User: My target is a protein from unclassified Candidatus Omnitrophota containing a light-independent protochlorophyllide reductase subunit B-like C-terminal domain. What site does my nanobody face?

Target: MDWEKSVEEKFKRLLEKVPVFLRGMAEEKVSRKAESLAGKEGRPQVTEKDMVDAFFAETPFGFHGPMKNDMKDLGIDYTKYGHVR

Starting nanobody: EVQLVESGGGLVQPGGSLTLSCAASGFTGSIAYSAWYRQAPGKKRELVAGIFDDGGTKYMDSVKGRFTISRDNAKNSVYLQMNSLRAEDTAVYYCAAVIIHNNRYFQYWGQGTLVTVSS

Folding the sequences together gives this model.
């Protein structure tokens, strides 16, 4: 499934901030979820909303704090997609 | 200084059991993830088992049903119970942890403990 180019770049940069020994699992789980979200709506591309929603869905709760900080550092405003600060 | 110290390695016969321990010290924050990795000569280091602070666990396929990862938060320790050991389990076993402090994560490795399974 295609990703919007800017979204794919943000995804790669977020993954670089994930601990090395969790990065492969994070990439697999988050990408699969994001594509599932786009596919359920019949959309041809993964959007920033899909990617952000997938990170929140697949990231263990104890990692949400660091994940939110990483998104802020990259200029990703997850609150516009309904996620709590 | 943050330290992860493994213990419990040694020589054991096939079919035997060992318990590995890893104690974490010198850190600020909380341990969000702990894991055991192993590396046999000439091979890549591979995940054996991991445990998240919510209790979720992950095992490599070849150790499922034989190895159990567990955690004691009061002692900042993680354990690997290894049963039904095989020659293929021979490796240096490394403790790994992700610690969260000020909403940032920090990764640490132990120095390793040798497990030899030999007749």
């Amino acid at each position: 499934m295609d990703w919007e180019k800017s979204v794919e770049e943000k995804f790669k940069r977020l993954l670089e901030k994930v601990p090395v020994f969790l990065r492969g699992m994070a990439e697999e789980k988050v990408s699969r979820k994001a594509e599932s979200l786009a596919g359920k709506e019949g959309r041809p591309q993964v959007t920033e909303k899909d990617m952000v929603d997938a990170f929140f869905a697949e990231t263990p709760f104890g990692f949400h704090g660091p994940m939110k900080n990483d998104m802020k550092d990259l200029g990703i405003d997850y609150t516009k997609y309904g996620h709590v600060r | 200084e943050v330290q992860l110290v493994e213990s419990g390695g040694g020589l054991v016969q096939p079919g035997g059991s060992l318990t590995l321990s890893c104690a974490a010290s010198g850190f600020t924050g909380s341990i969000a993830y702990s894991a055991w990795y192993r590396q046999a000569p000439g091979k890549k280091r591979e995940l054996v088992a991991g445990i998240f602070d919510d209790g979720g666990t992950k095992y490599m396929d070849s150790v499922k049903g034989r190895f159990t990862i567990s955690r004691d938060n009061a002692k900042n320790s993680v354990y690997l119970q290894m049963n039904s050991l095989r020659a293929e389990d021979t490796a240096v076993y490394y403790c790994a942890a992700v610690i969260i402090h000020n909403n940032r994560y920090f990764q640490y490795w132990g120095q390793g403990t040798l497990v030899t399974v030999s007749s």

Reply: The site is largely hydrophobic, formed by target loop residues P19, V20, F21, L22 and P60 and helical residues including M25, F63 and P66, with acidic D70 and D73 nearby. Numbering is sequential along each chain, not by an antibody scheme. All structures and binding outcomes here are computed rather than measured.

User: I'm planning to introduce F52->V into the binder. What happens to binding?

Reply: Predicted binding decreases. F52, in CDR2, rests against target L22, M25, P60 and F63, and with valine the complex cannot be placed reliably. Valine is probably too small to cover this hydrophobic patch. The starting design remains the parent sequence, the best so far and the basis for the next variant.

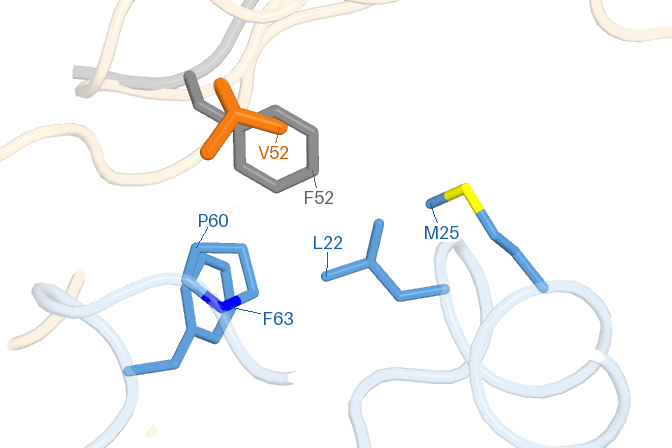
F52->V beside target L22, M25, P60 and F63, with the old side chain gray, the new one orange and target residues blue. Throughout, dashed lines are the polar contacts of just the one model drawn; a bond that most other predictions lack is treated as absent in the text.

User: After Q107->N, how well does this binder bind?

Reply: About as well as before, by prediction, so Q107 stays. The shorter CDR3 amide still meets target P19 and F21 but loses the hydrogen bond to the target's V20 backbone, suggesting that this bond contributes little.

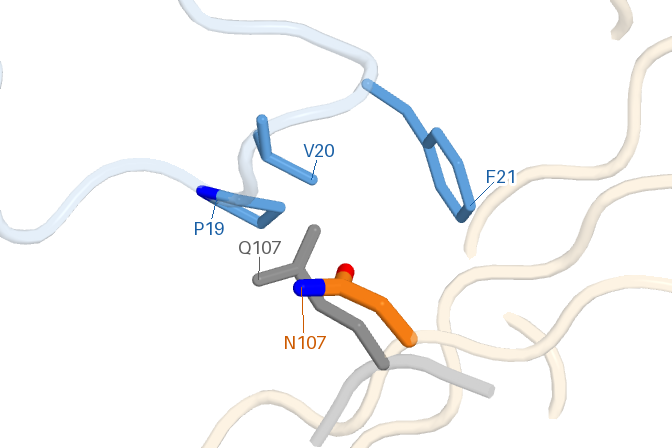
Q107->N with target P19, V20 and F21.

User: Would the V98->M variant bind weaker than the parent sequence, or stronger?

Reply: Weaker, the prediction says. V98 in CDR3 nestles among target P19, F21 and F63. Methionine is also hydrophobic, but its length may crowd this space. The variant has no dependable structure to confirm that, and valine stays.

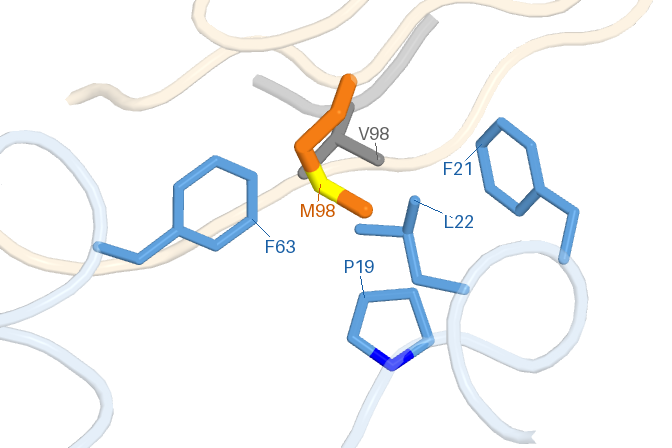
V98->M among target P19, F21, L22 and F63.

User: Would N103->Y make the binder better?

Reply: Probably not; it looks unchanged and is not kept. N103 in CDR3 touches target G65 and makes a backbone hydrogen bond to target N69. Tyrosine lies against G65 and N69 without that bond, so the ring seems to fit but offers no net gain.

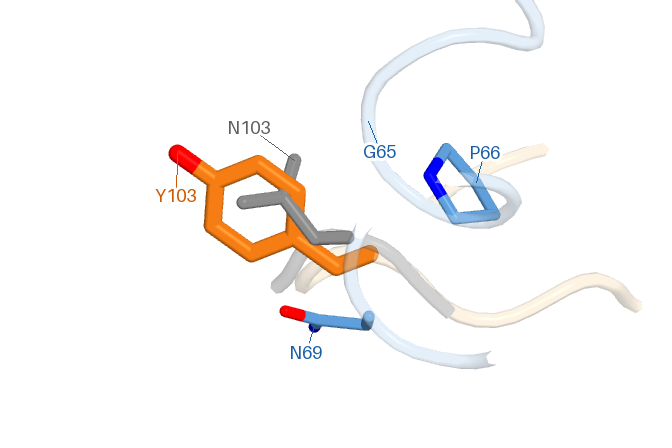
N103->Y near target G65, P66 and N69.

User: What happens to binding if I introduce A32->G?

Reply: Predicted binding increases, and G32 joins the parent sequence. A32 in CDR1 presses on target F63, which glycine only grazes. Binder Q107 gains a hydrogen bond to the target's F21 backbone, while binder Y37 stops packing against F21 and binder R104 loses its salt bridge to target D73. These contacts do not readily explain the gain. Removing the methyl group may let the loop settle more comfortably.

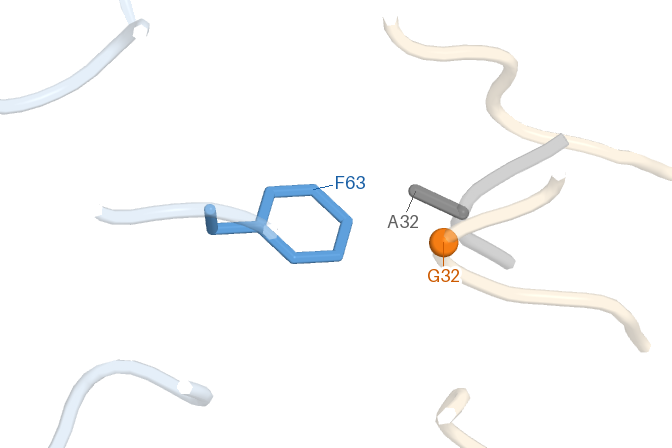
A32->G beside target F63.

User: After F52->V and D53->N together, how well does it bind?

Reply: Less well than before, as modelled, so neither is kept. In CDR2, V52 reaches target P60 but gives up target L22, M25 and F63. Binder D53 brushes target G62, whereas N53 has no consistent partner. Binder K58 also leaves target M25, though binder Y33 picks up target F21. Losing the ring is the likely cost, since F52->V alone also does worse; the effect of D53->N is unresolved.

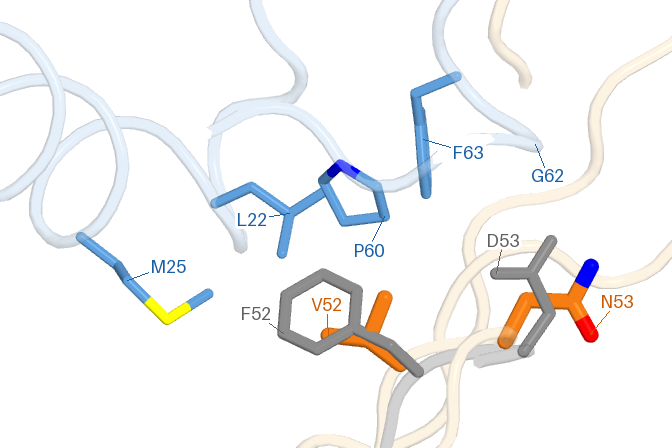
F52->V and D53->N with target L22, M25, P60, G62 and F63.

User: Would V98->W bind weaker than the parent sequence, or stronger?

Reply: Far weaker, according to the prediction, so V98 stays. No trustworthy bound arrangement emerges. With methionine also unfavorable, the space between target P19, F21 and F63 probably fits a small branched side chain and cannot take a bulky indole.

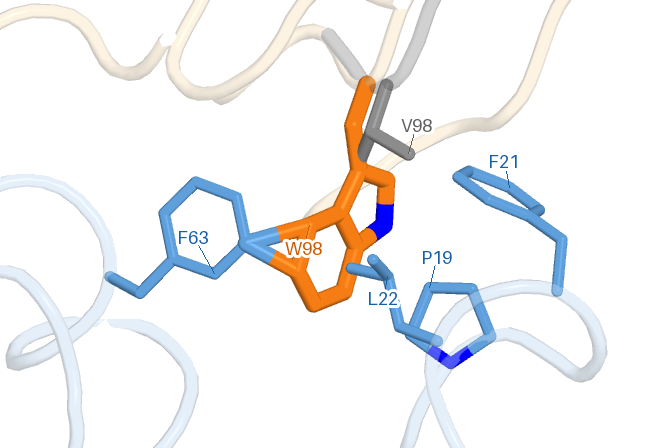
V98->W among target P19, F21, L22 and F63.

User: Would N103->D with Q107->D make the binder better?

Reply: Probably not; it looks unchanged, and neither is carried forward. Binder D103 keeps the contact with target G65 and adds a backbone hydrogen bond to target N69. Binder D107 still lies against target P19 and F21 and bonds to the target backbone at V20, though no longer at F21. Binder Y33 and Y37 gain contact with target F21. The added negative charges appear tolerated together.

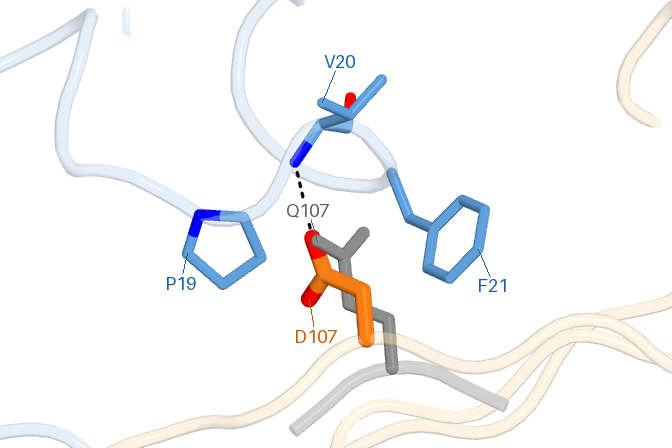
Q107->D with target P19, V20 and F21.

User: I'm planning to introduce Y105->T. What happens to binding?

Reply: Computed binding increases, and T105 enters the parent sequence. Y105 in CDR3 spans target K17, P19, F63 and P66. Threonine gives up K17 but keeps the rest. Its short, branched side chain may fit against the prolines and phenylalanine with less crowding, although no new contact accounts for the gain.

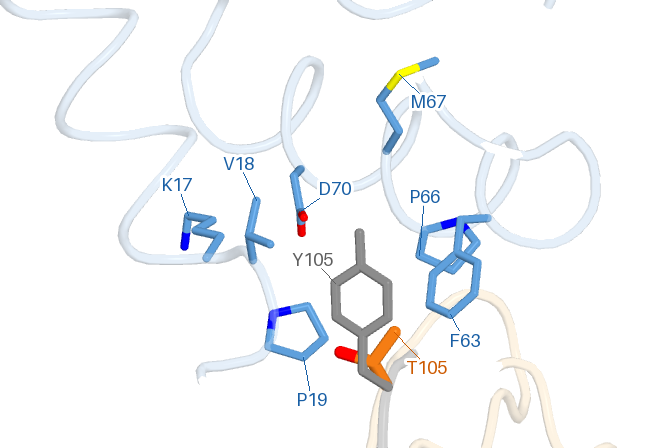
Y105->T with target K17, P19, F63, P66 and their neighbors.

User: After F52->W, how well does it bind?

Reply: It is expected to bind about as well as before, so F52 stays. Tryptophan covers target L22, M25, P60 and F63 just as phenylalanine does. Set beside valine, this suggests that the patch wants a broad hydrophobic face, which either aromatic supplies.

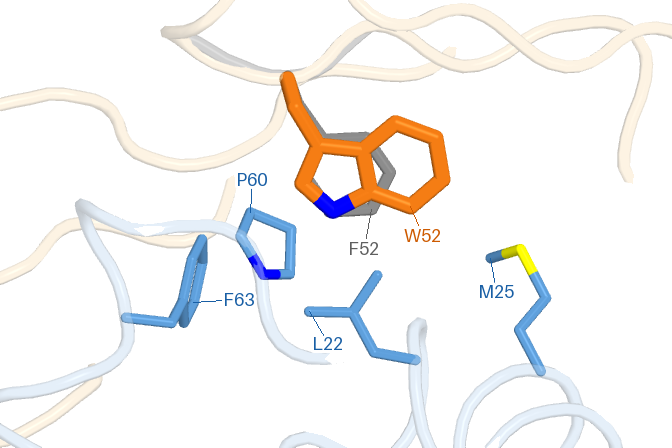
F52->W against target L22, M25, P60 and F63.

User: Would the T105->E variant bind weaker or stronger?

Reply: Weaker, as predicted, so the parent sequence keeps threonine. Glutamate still touches target P19, F63 and P66, but brings a negative charge close to target D70. Repulsion may contribute, as may the cost of drawing a carboxylate out of water onto a nonpolar surface.

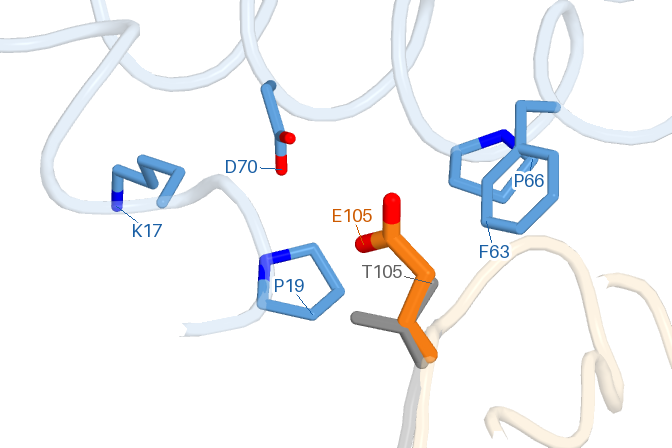
T105->E near target K17, P19, F63, P66 and D70.

User: Would D54->E make the binder better?

Reply: Probably not; it looks unchanged, and D54 stays. Either acid at this CDR2 position only skims target P60, so the extra methylene presumably has little to act on.

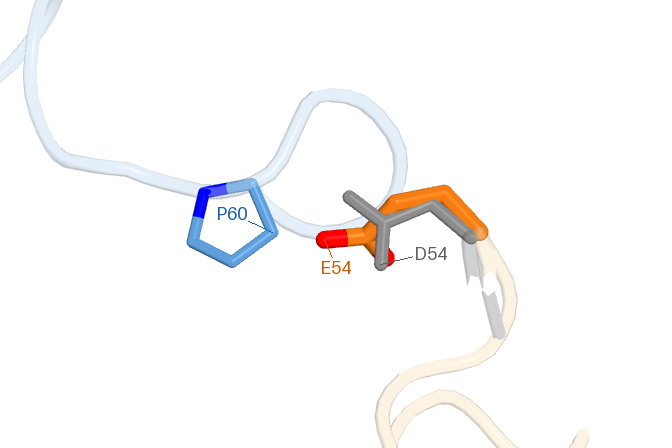
D54->E beside target P60.

User: If I introduce T105->Q, what happens to binding?

Reply: Modelled binding decreases, and T105 is retained. Glutamine keeps contact with target P19, F63 and P66, while binder Q107 loses its hydrogen bond to the target's F21 backbone. Glutamine is neutral, so charge alone is unlikely to explain this position. Tyrosine, glutamate and glutamine all trail threonine, which points to a preference for compactness.

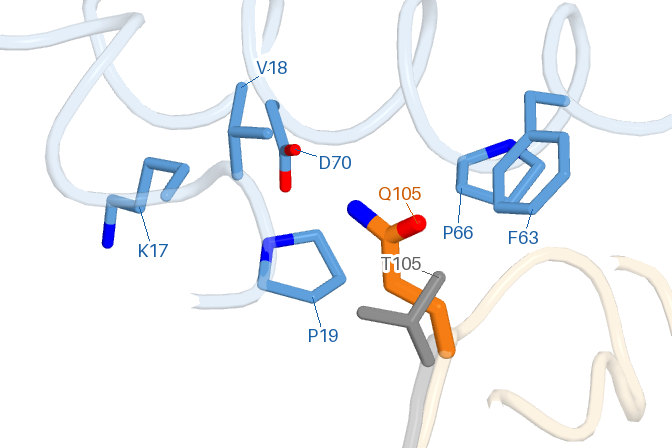
T105->Q with target K17, V18, P19, F63, P66 and D70.

User: After N103->D alone, how well does it bind?

Reply: Predicted binding is about the same, so N103 stays. Asparagine sits against target G65 and N69; aspartate keeps G65 and engages N69 through a backbone hydrogen bond. Such a bond needs no particular binder side chain, which may help explain this position's tolerance.

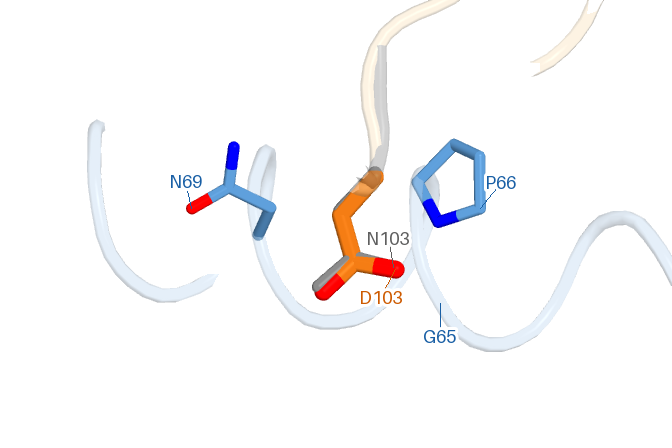
N103->D near target G65, P66 and N69.

User: Would a variant with F52->W and Q107->N bind weaker than the parent sequence, or stronger?

Reply: Stronger, by prediction, and both changes are carried forward. Binder W52 covers target L22, M25, P60 and F63, as F52 does. Binder N107 stays against target P19 and F21 but loses glutamine's contact with target V20 and its hydrogen bonds to the V20 and F21 backbone. Each change looks neutral alone, Q107->N on an earlier parent sequence, so neither earns the credit. A larger ring and a shorter amide may seat the binder better together, but the contacts do not show why.

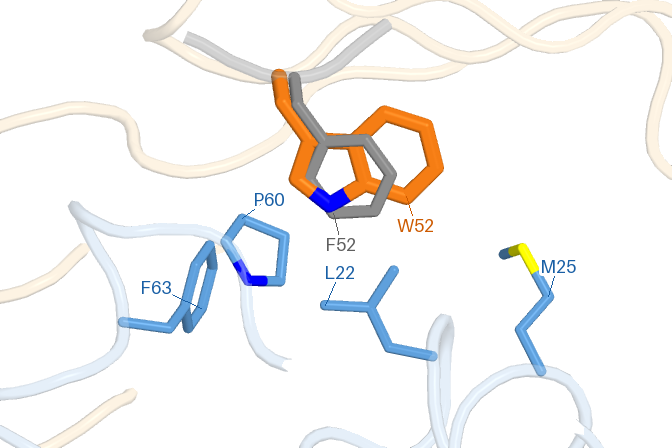
F52->W with target L22, M25, P60 and F63.

User: Would R104->H make the binder better?

Reply: Probably not; it looks unchanged, so R104 remains. This CDR3 arginine forms salt bridges with target D70 and D73, whereas histidine makes only glancing contact with target P66 and N69. The salt bridges apparently add little, perhaps because water competes for those charges.

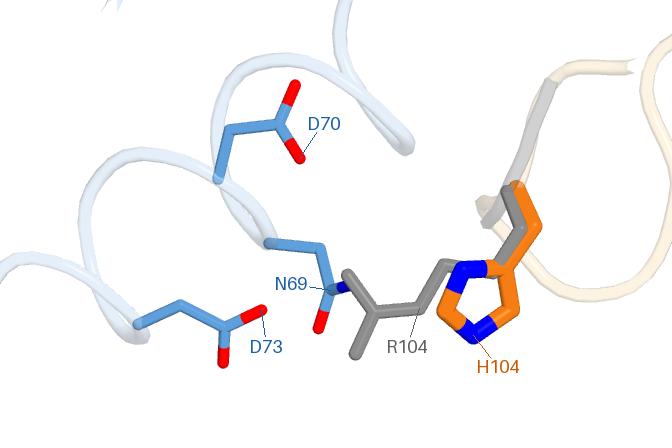
R104->H near target N69, D70 and D73.

User: Which design is best overall?

Reply: The one carrying A32->G, F52->W, Y105->T and Q107->N. It is predicted to bind far better than the start, and its interface is modelled with confidence.

Final nanobody: EVQLVESGGGLVQPGGSLTLSCAASGFTGSIGYSAWYRQAPGKKRELVAGIWDDGGTKYMDSVKGRFTISRDNAKNSVYLQMNSLRAEDTAVYYCAAVIIHNNRTFNYWGQGTLVTVSS

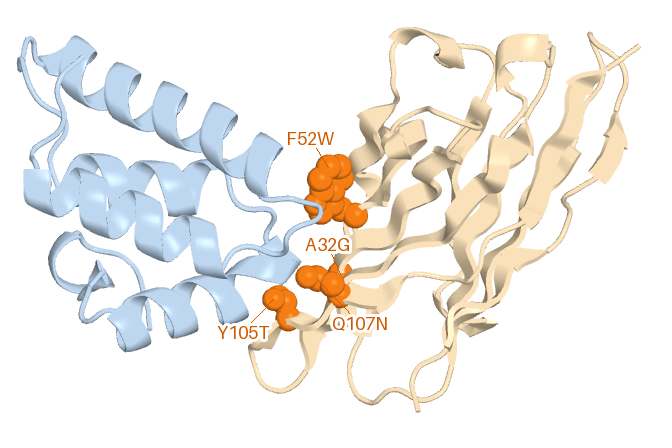
The whole final complex, with the target pale blue, the binder pale orange and side chains that differ from the start as orange spheres.

User: What does this target want from a binder?

Reply: The predictions favor well-fitted hydrophobic contact around target F21 and F63. Binder Y33, Y37, A96, V98, N107 and W109 surround F21, while binder Y33, W52, V98, I100 and T105 meet F63. Of these, Y33, Y37, A96, I100 and W109 are never varied, so their importance rests on modelled contacts alone.

On the binder, the predictions favor a broad aromatic at 52, small branched valine at 98, compact threonine at 105 and glycine over alanine at 32, with W52 and N107 taken as a pair. Positions 54, 103 and 104 tolerate the changes tried, and individual hydrogen bonds and salt bridges seem to matter less than fit. The predictions argue against shrinking 52 to valine, enlarging 98, or placing a long polar or acidic side chain at 105.